Edits to a nanobody against a Bullifex HPt domain-containing protein

The target is an HPt domain-containing protein from Bullifex.

Target sequence: MNIKAIASRIGMDYDNVIEDFCGDTSEVRKKLESFITDCNFTALESAVEQNDEELIKKCAHKVKKTGEKLGLTDLVKYAAILEDAKSGKISTSFEVLKNEYNKISEILQKEEEA

Starting nanobody, numbered sequentially rather than by an antibody scheme: QVQLQESGGGLVQAGGSLRLSCAASGTTSDVYVDGWYRQAPGKQREWVAGITKSGLTGYADFVKGRFTISRDNAKNTVFLQMNSLKPEDTAVYYCNRAKTMASLSEGPWGKGTQVTVSS

A model of the two together, with the target as the first chain:
């Protein structure tokens, strides 16, 4: 996986992320691979399906924290919006977050298979 | 449209093992994920495990360490090796294929394969 080459496509603040990991690009790669198969998003998806607003907030917060660690600035923005969303906005806010998650995941998977 | 056929379910005593198979017809894109879900009577379908085309794996917290997902690309088949089975693992197990882990939950769903774990 060539992280620098895809950083802008996945919305990653590359320089800040590399600095935060003290130059350990191998660890950044590991975290990105974990993102592809991570259970936090499937837990959020289940919480939305159950219409459990407290669990949605909790799971959205976890997705936001993951995005912050990986410098995924748009993902963080959309996760924060969902975390703070009122009942009538949850479905729309979740779909925006899901679209961003899917975009990032597809790019990472294609880079892994190359 | 992807056709999926689950098999390998059955009745087993607690502590036992089963190996589930999911035969998929063809591939519809360059990027895909296969996953296993399960549904016990009266409960929501829940994600168990997933595997990317490249072999990256992920597991739900409750099954990590006991189950192993794998694939045979030549046969276009995904497996779930289930060890140390517990009565609470009793469910119909479904497989699915999608572009991402997040899209696996959208279906379509097959008939599944019944796993029954007796105490």
């Amino acid at each position: 996986m060539n992280i620098k080459a895809i950083a802008s496509r996945i919305g990653m603040d590359y320089d800040n992320v590399i600095e935060d990991f003290c130059g350990d690009t191998s660890e950044v790669r590991k975290k990105l691979e974990s993102f592809i198969t991570d259970c936090n998003f499937t837990a959020l998806e289940s919480a939305v399906e159950q219409n459990d607003e407290e669990l949605i907030k909790k799971c959205a917060h976890k997705v936001k924290k993951t995005g912050e660690k990986l410098g995924l600035t748009d993902l963080v923005k959309y996760a924060a919006i969902l975390e703070d969303a009122k009942s009538g906005k949850i479905s729309t806010s979740f779909e925006v977050l899901k679209n961003e998650y899917n975009k990032i995941s597809e790019i990472l998977q294609k880079e892994e298979e190359a | 449209q992807v056709q999926l056929q689950e098999s390998g379910g059955g009745l087993v005593q607690a502590g036992g093992s089963l190996r589930l198979s999911c035969a998929a017809s063809g591939t519809t894109s360059d990027v895909y994920v296969d996953g296993w879900y399960r549904q016990a009577p009266g409960k929501q379908r829940e994600w168990v495990a997933g595997i990317t085309k490249s072999g990256l794996t992920g597991y739900a917290d409750f099954v990590k360490g006991r189950f192993t997902i794998s694939r045979d690309n030549a046969k276009n088949t995904v497996f779930l090796q289930m060890n140390s089975l517990k009565p609470e693992d009793t469910a119909v197990y479904y497989c699915n294929r999608a572009k991402t882990m997040a899209s696996l939950s959208e279906g379509p769903w097959g008939k599944g394969t019944q796993v029954t774990v007796s105490s």

Every structure and every effect on binding described here is predicted by computer, not measured.

1. The first mutant, p.Asp30Ile in CDR1, has lower predicted affinity than the parent, meaning the best design so far, here the starting nanobody. Both side chains only graze target Glu113, so the contacts do not explain the loss. Asp30 stays.

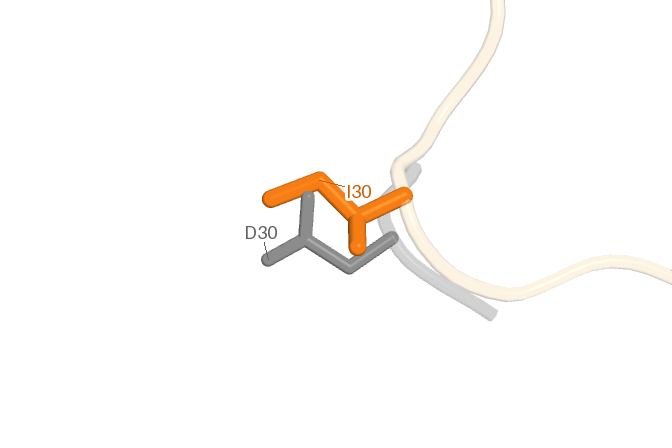
The p.Asp30Ile edit, with the old side chain gray and the new one orange; target residues, blue in other close-ups, are too distant to be drawn. Here and below, any dashes link polar atoms that lie close in one sampled model; the description keeps to bonds found in a majority of the models.

2. With p.Thr57Asn in CDR2, predicted affinity is essentially unchanged. Either residue makes a backbone hydrogen bond to target Thr37, an interaction that plausibly depends little on which small polar side chain is present. The parent keeps Thr57.

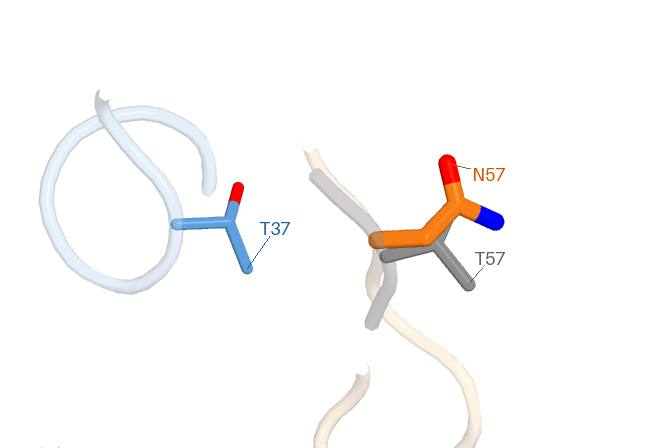
The p.Thr57Asn edit beside target Thr37.

3. The CDR2 edit p.Gly58Thr gives much lower predicted affinity. Gly58 lies at the edge of contact with target Thr37, and the mutant cannot be placed reliably on the target. A branched side chain may lack room here, or the backbone may need glycine's flexibility.

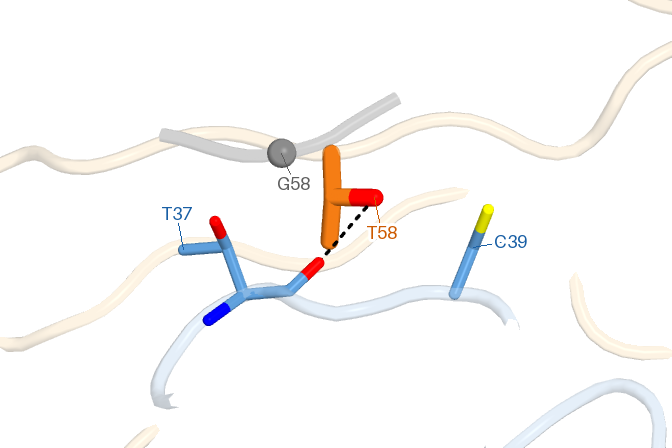
The p.Gly58Thr edit with target Thr37 and Cys39.

4. At the same position, p.Gly58Glu also makes predicted affinity far lower. The light touch on target Thr37 gives way to an uncertain binding arrangement. Since glutamate and threonine differ in shape and charge, the likely common cause is simply the loss of glycine.

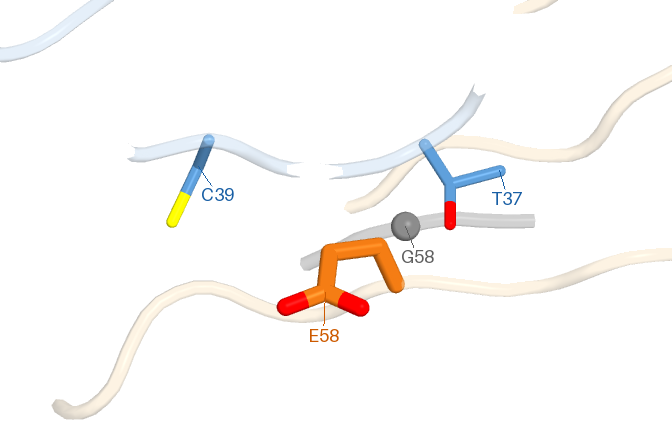
The p.Gly58Glu edit with target Thr37 and Cys39.

5. Predicted affinity is higher with p.Met101Ile in CDR3. Methionine rests against target Thr37, whereas isoleucine keeps that contact and also meets target Thr42 and Tyr101. Its branched, less flexible hydrocarbon probably fits more snugly among the threonine methyl groups and the aromatic ring. This mutant becomes the parent.

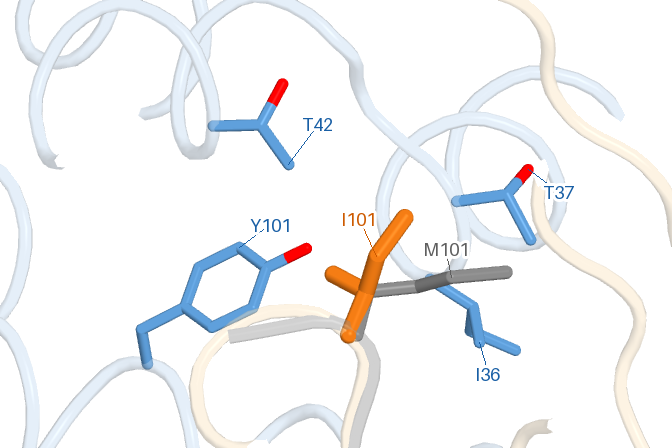
The p.Met101Ile edit among target Ile36, Thr37, Thr42 and Tyr101.

6. The CDR3 edit p.Ala102Gly leaves predicted affinity about level. Alanine lies against target Phe41, Lys98 and Tyr101, with a backbone hydrogen bond to Lys98; glycine instead makes one to target Thr42. Elsewhere, binder Thr57 loses its hydrogen bond and Ile101 some packing, while binder Val31 gains contact with target Glu106, and binder Leu56 with target Ile36 and Thr37. Gains and losses appear to cancel, and Ala102 stays.

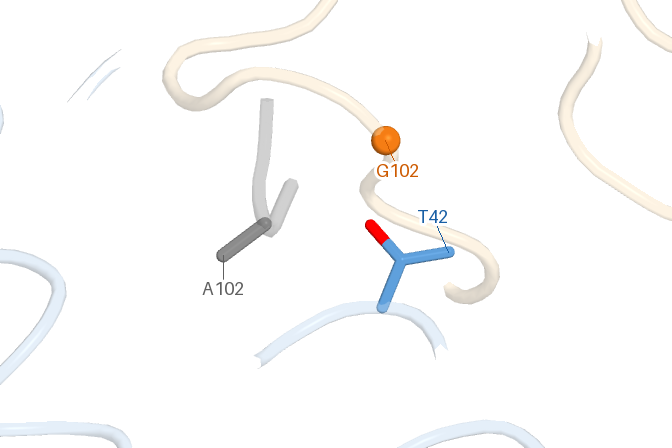
The p.Ala102Gly edit with target Thr42, the old binder laid onto the new pose.

7. Little changes in predicted affinity with p.Leu56Val in CDR2. Leucine touches target Glu33 and Glu112, while the shorter valine reaches only Glu33. A new hydrogen bond from binder Ser54 to target Glu112 may make up the difference. The edit is not carried forward.

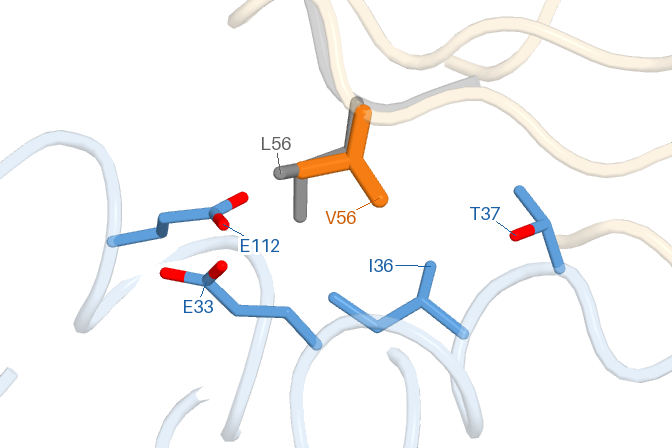
The p.Leu56Val edit with target Glu33, Ile36, Thr37 and Glu112.

8. The CDR3 mutant p.Thr100Ala has far lower predicted affinity. Threonine hydrogen-bonds to target Asn102 and sits against both that residue and target Ser105. Alanine lacks the hydroxyl and part of the packing surface, which may be why no dependable complex emerges.

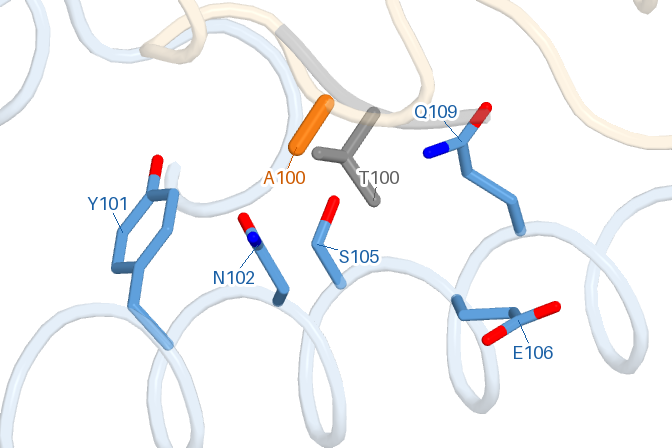
The p.Thr100Ala edit with target Tyr101, Asn102, Ser105, Glu106 and Gln109.

9. A longer replacement, p.Thr100Met, likewise gives much lower predicted affinity. The mutant's position on the target is too uncertain to assign contacts. Added hydrophobic bulk apparently cannot stand in for threonine's hydrogen bond and compact fit at target Asn102 and Ser105.

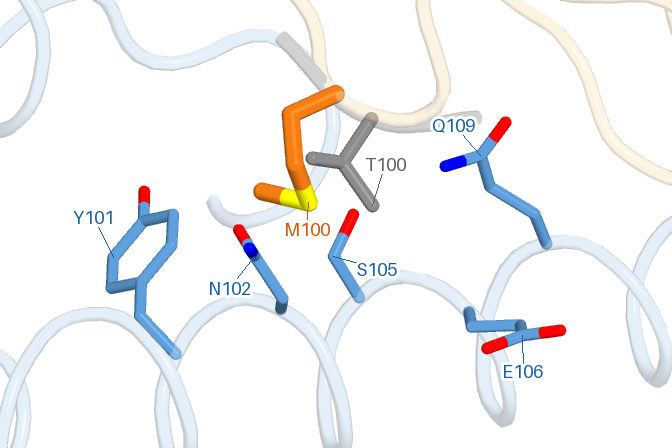
The p.Thr100Met edit with target Tyr101, Asn102, Ser105, Glu106 and Gln109.

10. For p.Ile101His in CDR3, predicted affinity is lower. Histidine keeps contact with target Tyr101, trades target Thr37 and Thr42 for Phe41, and hydrogen-bonds to target Glu45 and Asn102. Neighbouring binder residues gain hydrogen bonds too, but binder Lys99 loses its hold on target Glu106 and Gln109. Polar groups must shed water to pair, so the new bonds may not repay the lost packing. Ile101 stays.

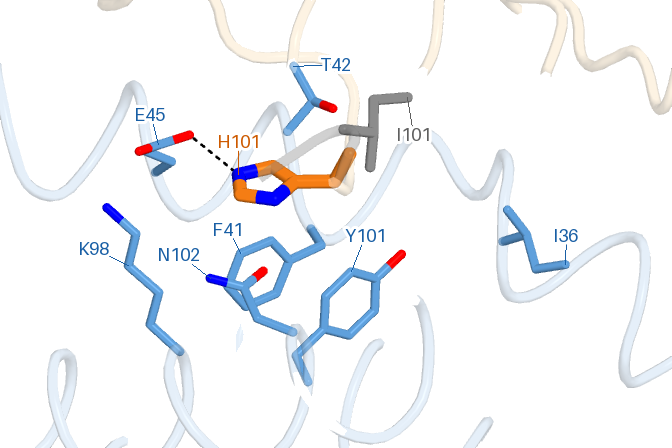
The p.Ile101His edit with target Ile36, Phe41, Thr42, Glu45, Lys98, Tyr101 and Asn102.

11. Introducing p.Ser105Asp into CDR3 makes predicted affinity sharply lower. The binder's serine hydrogen-bonds to target Glu45, whereas the mutant has no well-defined placement. Aspartate would replace a hydrogen-bond donor with a negative charge facing another carboxylate, so repulsion is a likely cause.

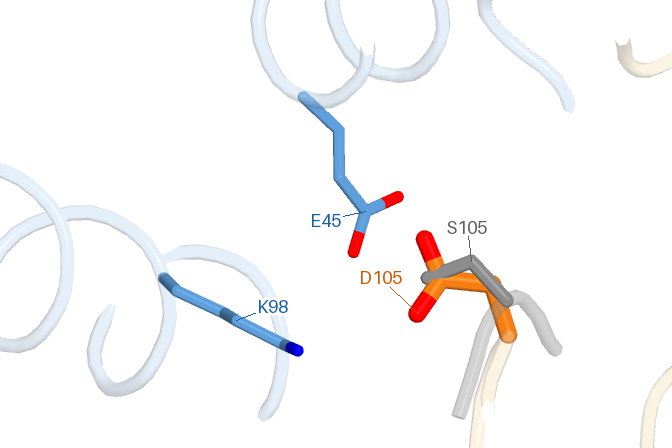
The p.Ser105Asp edit with target Glu45 and Lys98, the mutant laid onto the parent's pose.

12. Predicted affinity is far lower for p.Val33Trp in CDR1. Valine only brushes target Gln109, and with tryptophan the complex cannot be modelled with confidence. Sparse contact need not mean spare room: the large indole may crowd the target or the binder's own loops.

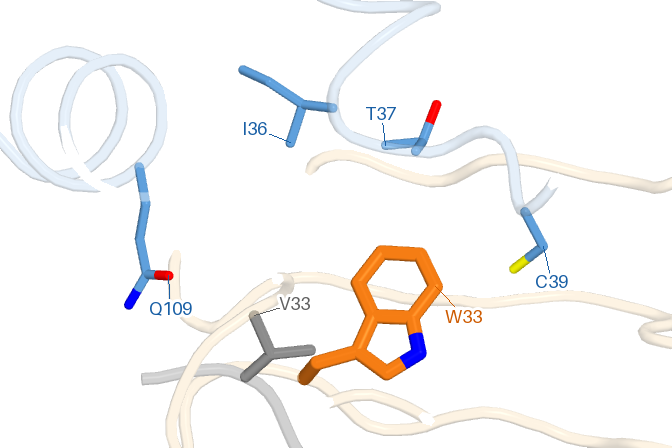
The p.Val33Trp edit with target Ile36, Thr37, Cys39 and Gln109.

13. The CDR3 edit p.Lys99Arg yields higher predicted affinity. Arginine preserves lysine's packing against target Glu106 and the backbone hydrogen bond to target Gln109, and adds a salt bridge to that glutamate. Its broad guanidinium group suits a carboxylate, and this seems to outweigh the nearby positive charge of target Lys110. The parent now carries Arg99 and Ile101.

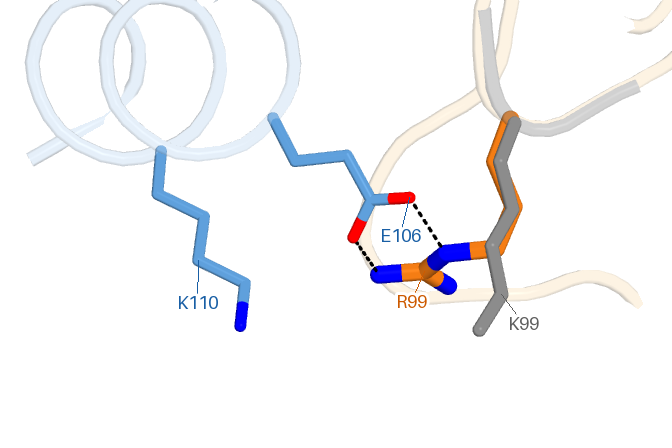
The p.Lys99Arg edit with target Glu106 and Lys110.

14. With p.Thr100Val in CDR3, predicted affinity is much lower. Valine still lies against target Asn102 and Ser105, but loses the hydrogen bond to Asn102 and this parent's contact with target Glu106. Contacts around target Thr42 rearrange, binder Thr57 loses its hydrogen bond, and a salt bridge from binder Asp30 to target Lys110 disappears. Because valine nearly matches threonine in shape, the result points to the importance of the hydroxyl.

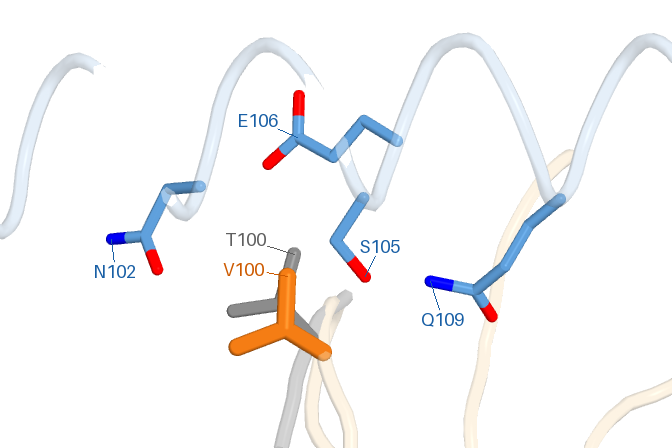
The p.Thr100Val edit with target Asn102, Ser105, Glu106 and Gln109.

15. The CDR1 mutant p.Val31Ile has higher predicted affinity. Isoleucine retains valine's contacts with target Gln109 and Lys110 and extends to target Glu106. These polar residues have hydrocarbon stems, which the extra carbon probably covers more fully. Ile31 joins Arg99 and Ile101 in the parent.

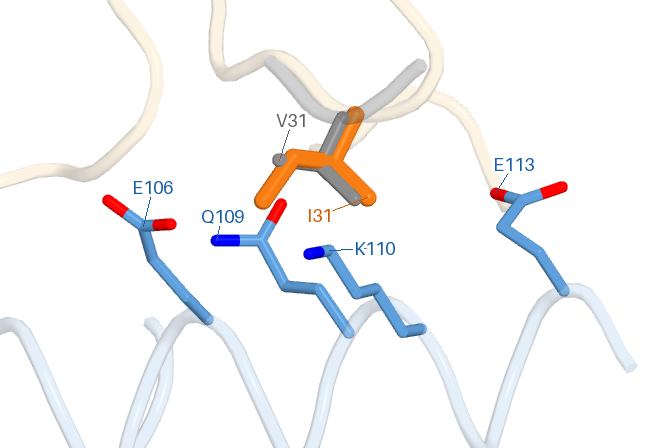
The p.Val31Ile edit with target Glu106, Gln109, Lys110 and Glu113.

16. Lower predicted affinity follows p.Ala102Ser in CDR3. Serine still meets target Phe41, Lys98 and Tyr101, but the backbone hydrogen bond to Lys98 is gone. Glycine gives up that bond without net cost, so the trouble may be the lack of compensating contacts, or a hydroxyl in largely nonpolar surroundings.

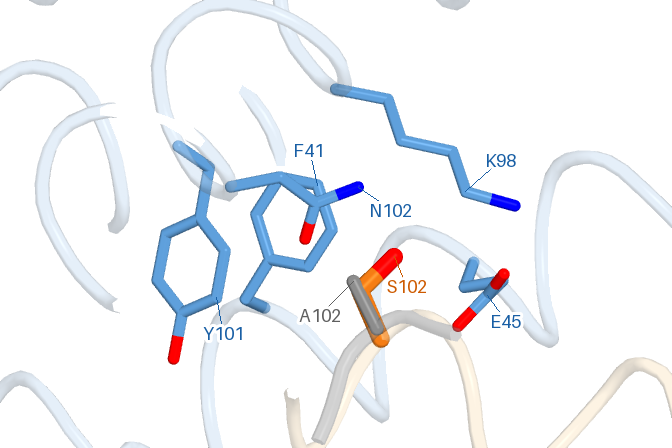
The p.Ala102Ser edit with target Phe41, Glu45, Lys98, Tyr101 and Asn102.

17. In CDR1, p.Ile31Ser leaves predicted affinity lower than the parent's. Serine exchanges packing along target Glu106, Gln109 and Lys110 for hydrogen bonds to target Gln109 and Glu113, and binder Ile101 loses touch with target Thr37 and Thr42. Hydrogen bonds that compete with water seem worth less here than nonpolar contact.

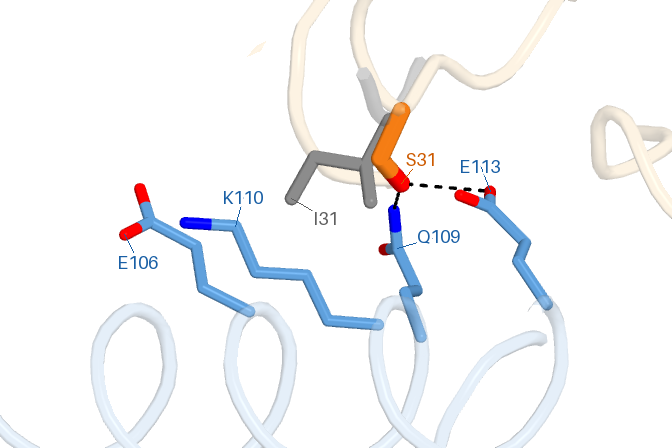
The p.Ile31Ser edit with target Glu106, Gln109, Lys110 and Glu113.

18. Predicted affinity is far lower with p.Thr100Asn in CDR3. Asparagine still touches target Asn102, but hydrogen-bonds to target Glu106 instead and leaves target Ser105. Binder Ala102 also loses its backbone bond to target Lys98. Together, the mutants at this position suggest that both threonine's hydroxyl and its compact shape matter.

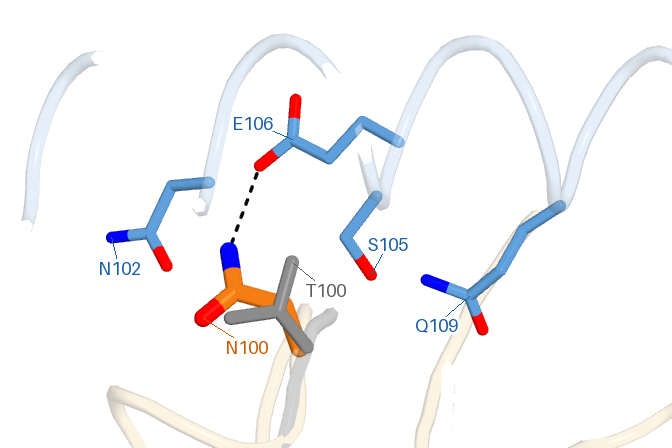
The p.Thr100Asn edit with target Asn102, Ser105, Glu106 and Gln109.

19. The CDR2 edit p.Gly58Arg gives much lower predicted affinity. Where glycine skims target Thr37, arginine yields no trustworthy arrangement. Neutral, negative and positive replacements all fare alike, which suggests a limit of space or backbone geometry rather than charge.

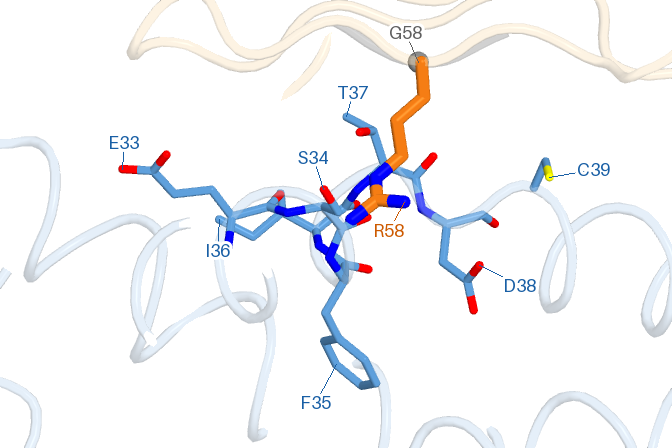
The p.Gly58Arg edit with target Glu33, Ser34, Phe35, Ile36, Thr37, Asp38 and Cys39, the mutant laid onto the parent's pose.

The best design combines p.Val31Ile, p.Lys99Arg and p.Met101Ile. Its predicted affinity is much higher than that of the starting nanobody, and its interface is modelled with confidence.

Final sequence: QVQLQESGGGLVQAGGSLRLSCAASGTTSDIYVDGWYRQAPGKQREWVAGITKSGLTGYADFVKGRFTISRDNAKNTVFLQMNSLKPEDTAVYYCNRARTIASLSEGPWGKGTQVTVSS

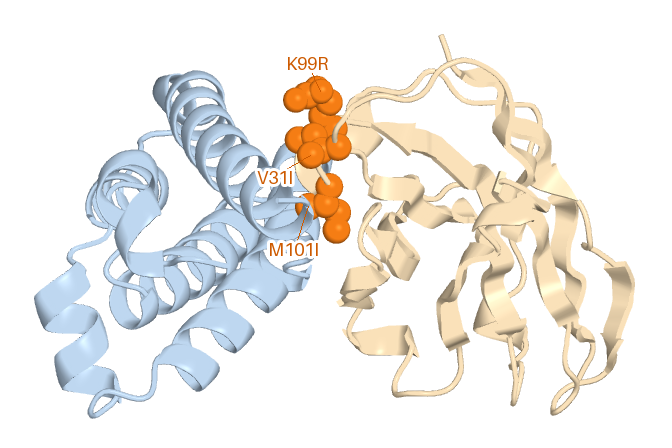
The whole final complex, with the target pale blue, the binder pale orange and the side chains that differ from the start as orange spheres.

Against this target, the predictions favor an interface centred on CDR3. Binder Thr100 supplies a compact hydroxyl-bearing side chain for target Asn102, Arg99 a positive charge for target Glu106, and binder Ser105 an uncharged donor for target Glu45. Branched hydrophobic side chains do best at binder position 101, against target Thr37, Thr42 and Tyr101, and at position 31 in CDR1, along target Glu106, Gln109 and Lys110. Binder position 102 suits alanine and tolerates glycine.

Supporting contacts come from CDR2, where Val56 and Asn57 are each tolerated without predicted gain. Others remain untested by edits, including binder Trp47 against target Cys39 and Thr42, binder Gln44 against target Glu49 and Gln50, and the salt bridge from binder Glu106 to target Lys98.

In the binder, the predictions argue against replacing Gly58 or Thr100, and against isoleucine at 30, a bulky ring at 33, a hydroxyl at 102 or a negative charge at 105. At positions 31 and 101, they favor close nonpolar packing over additional hydrogen bonds.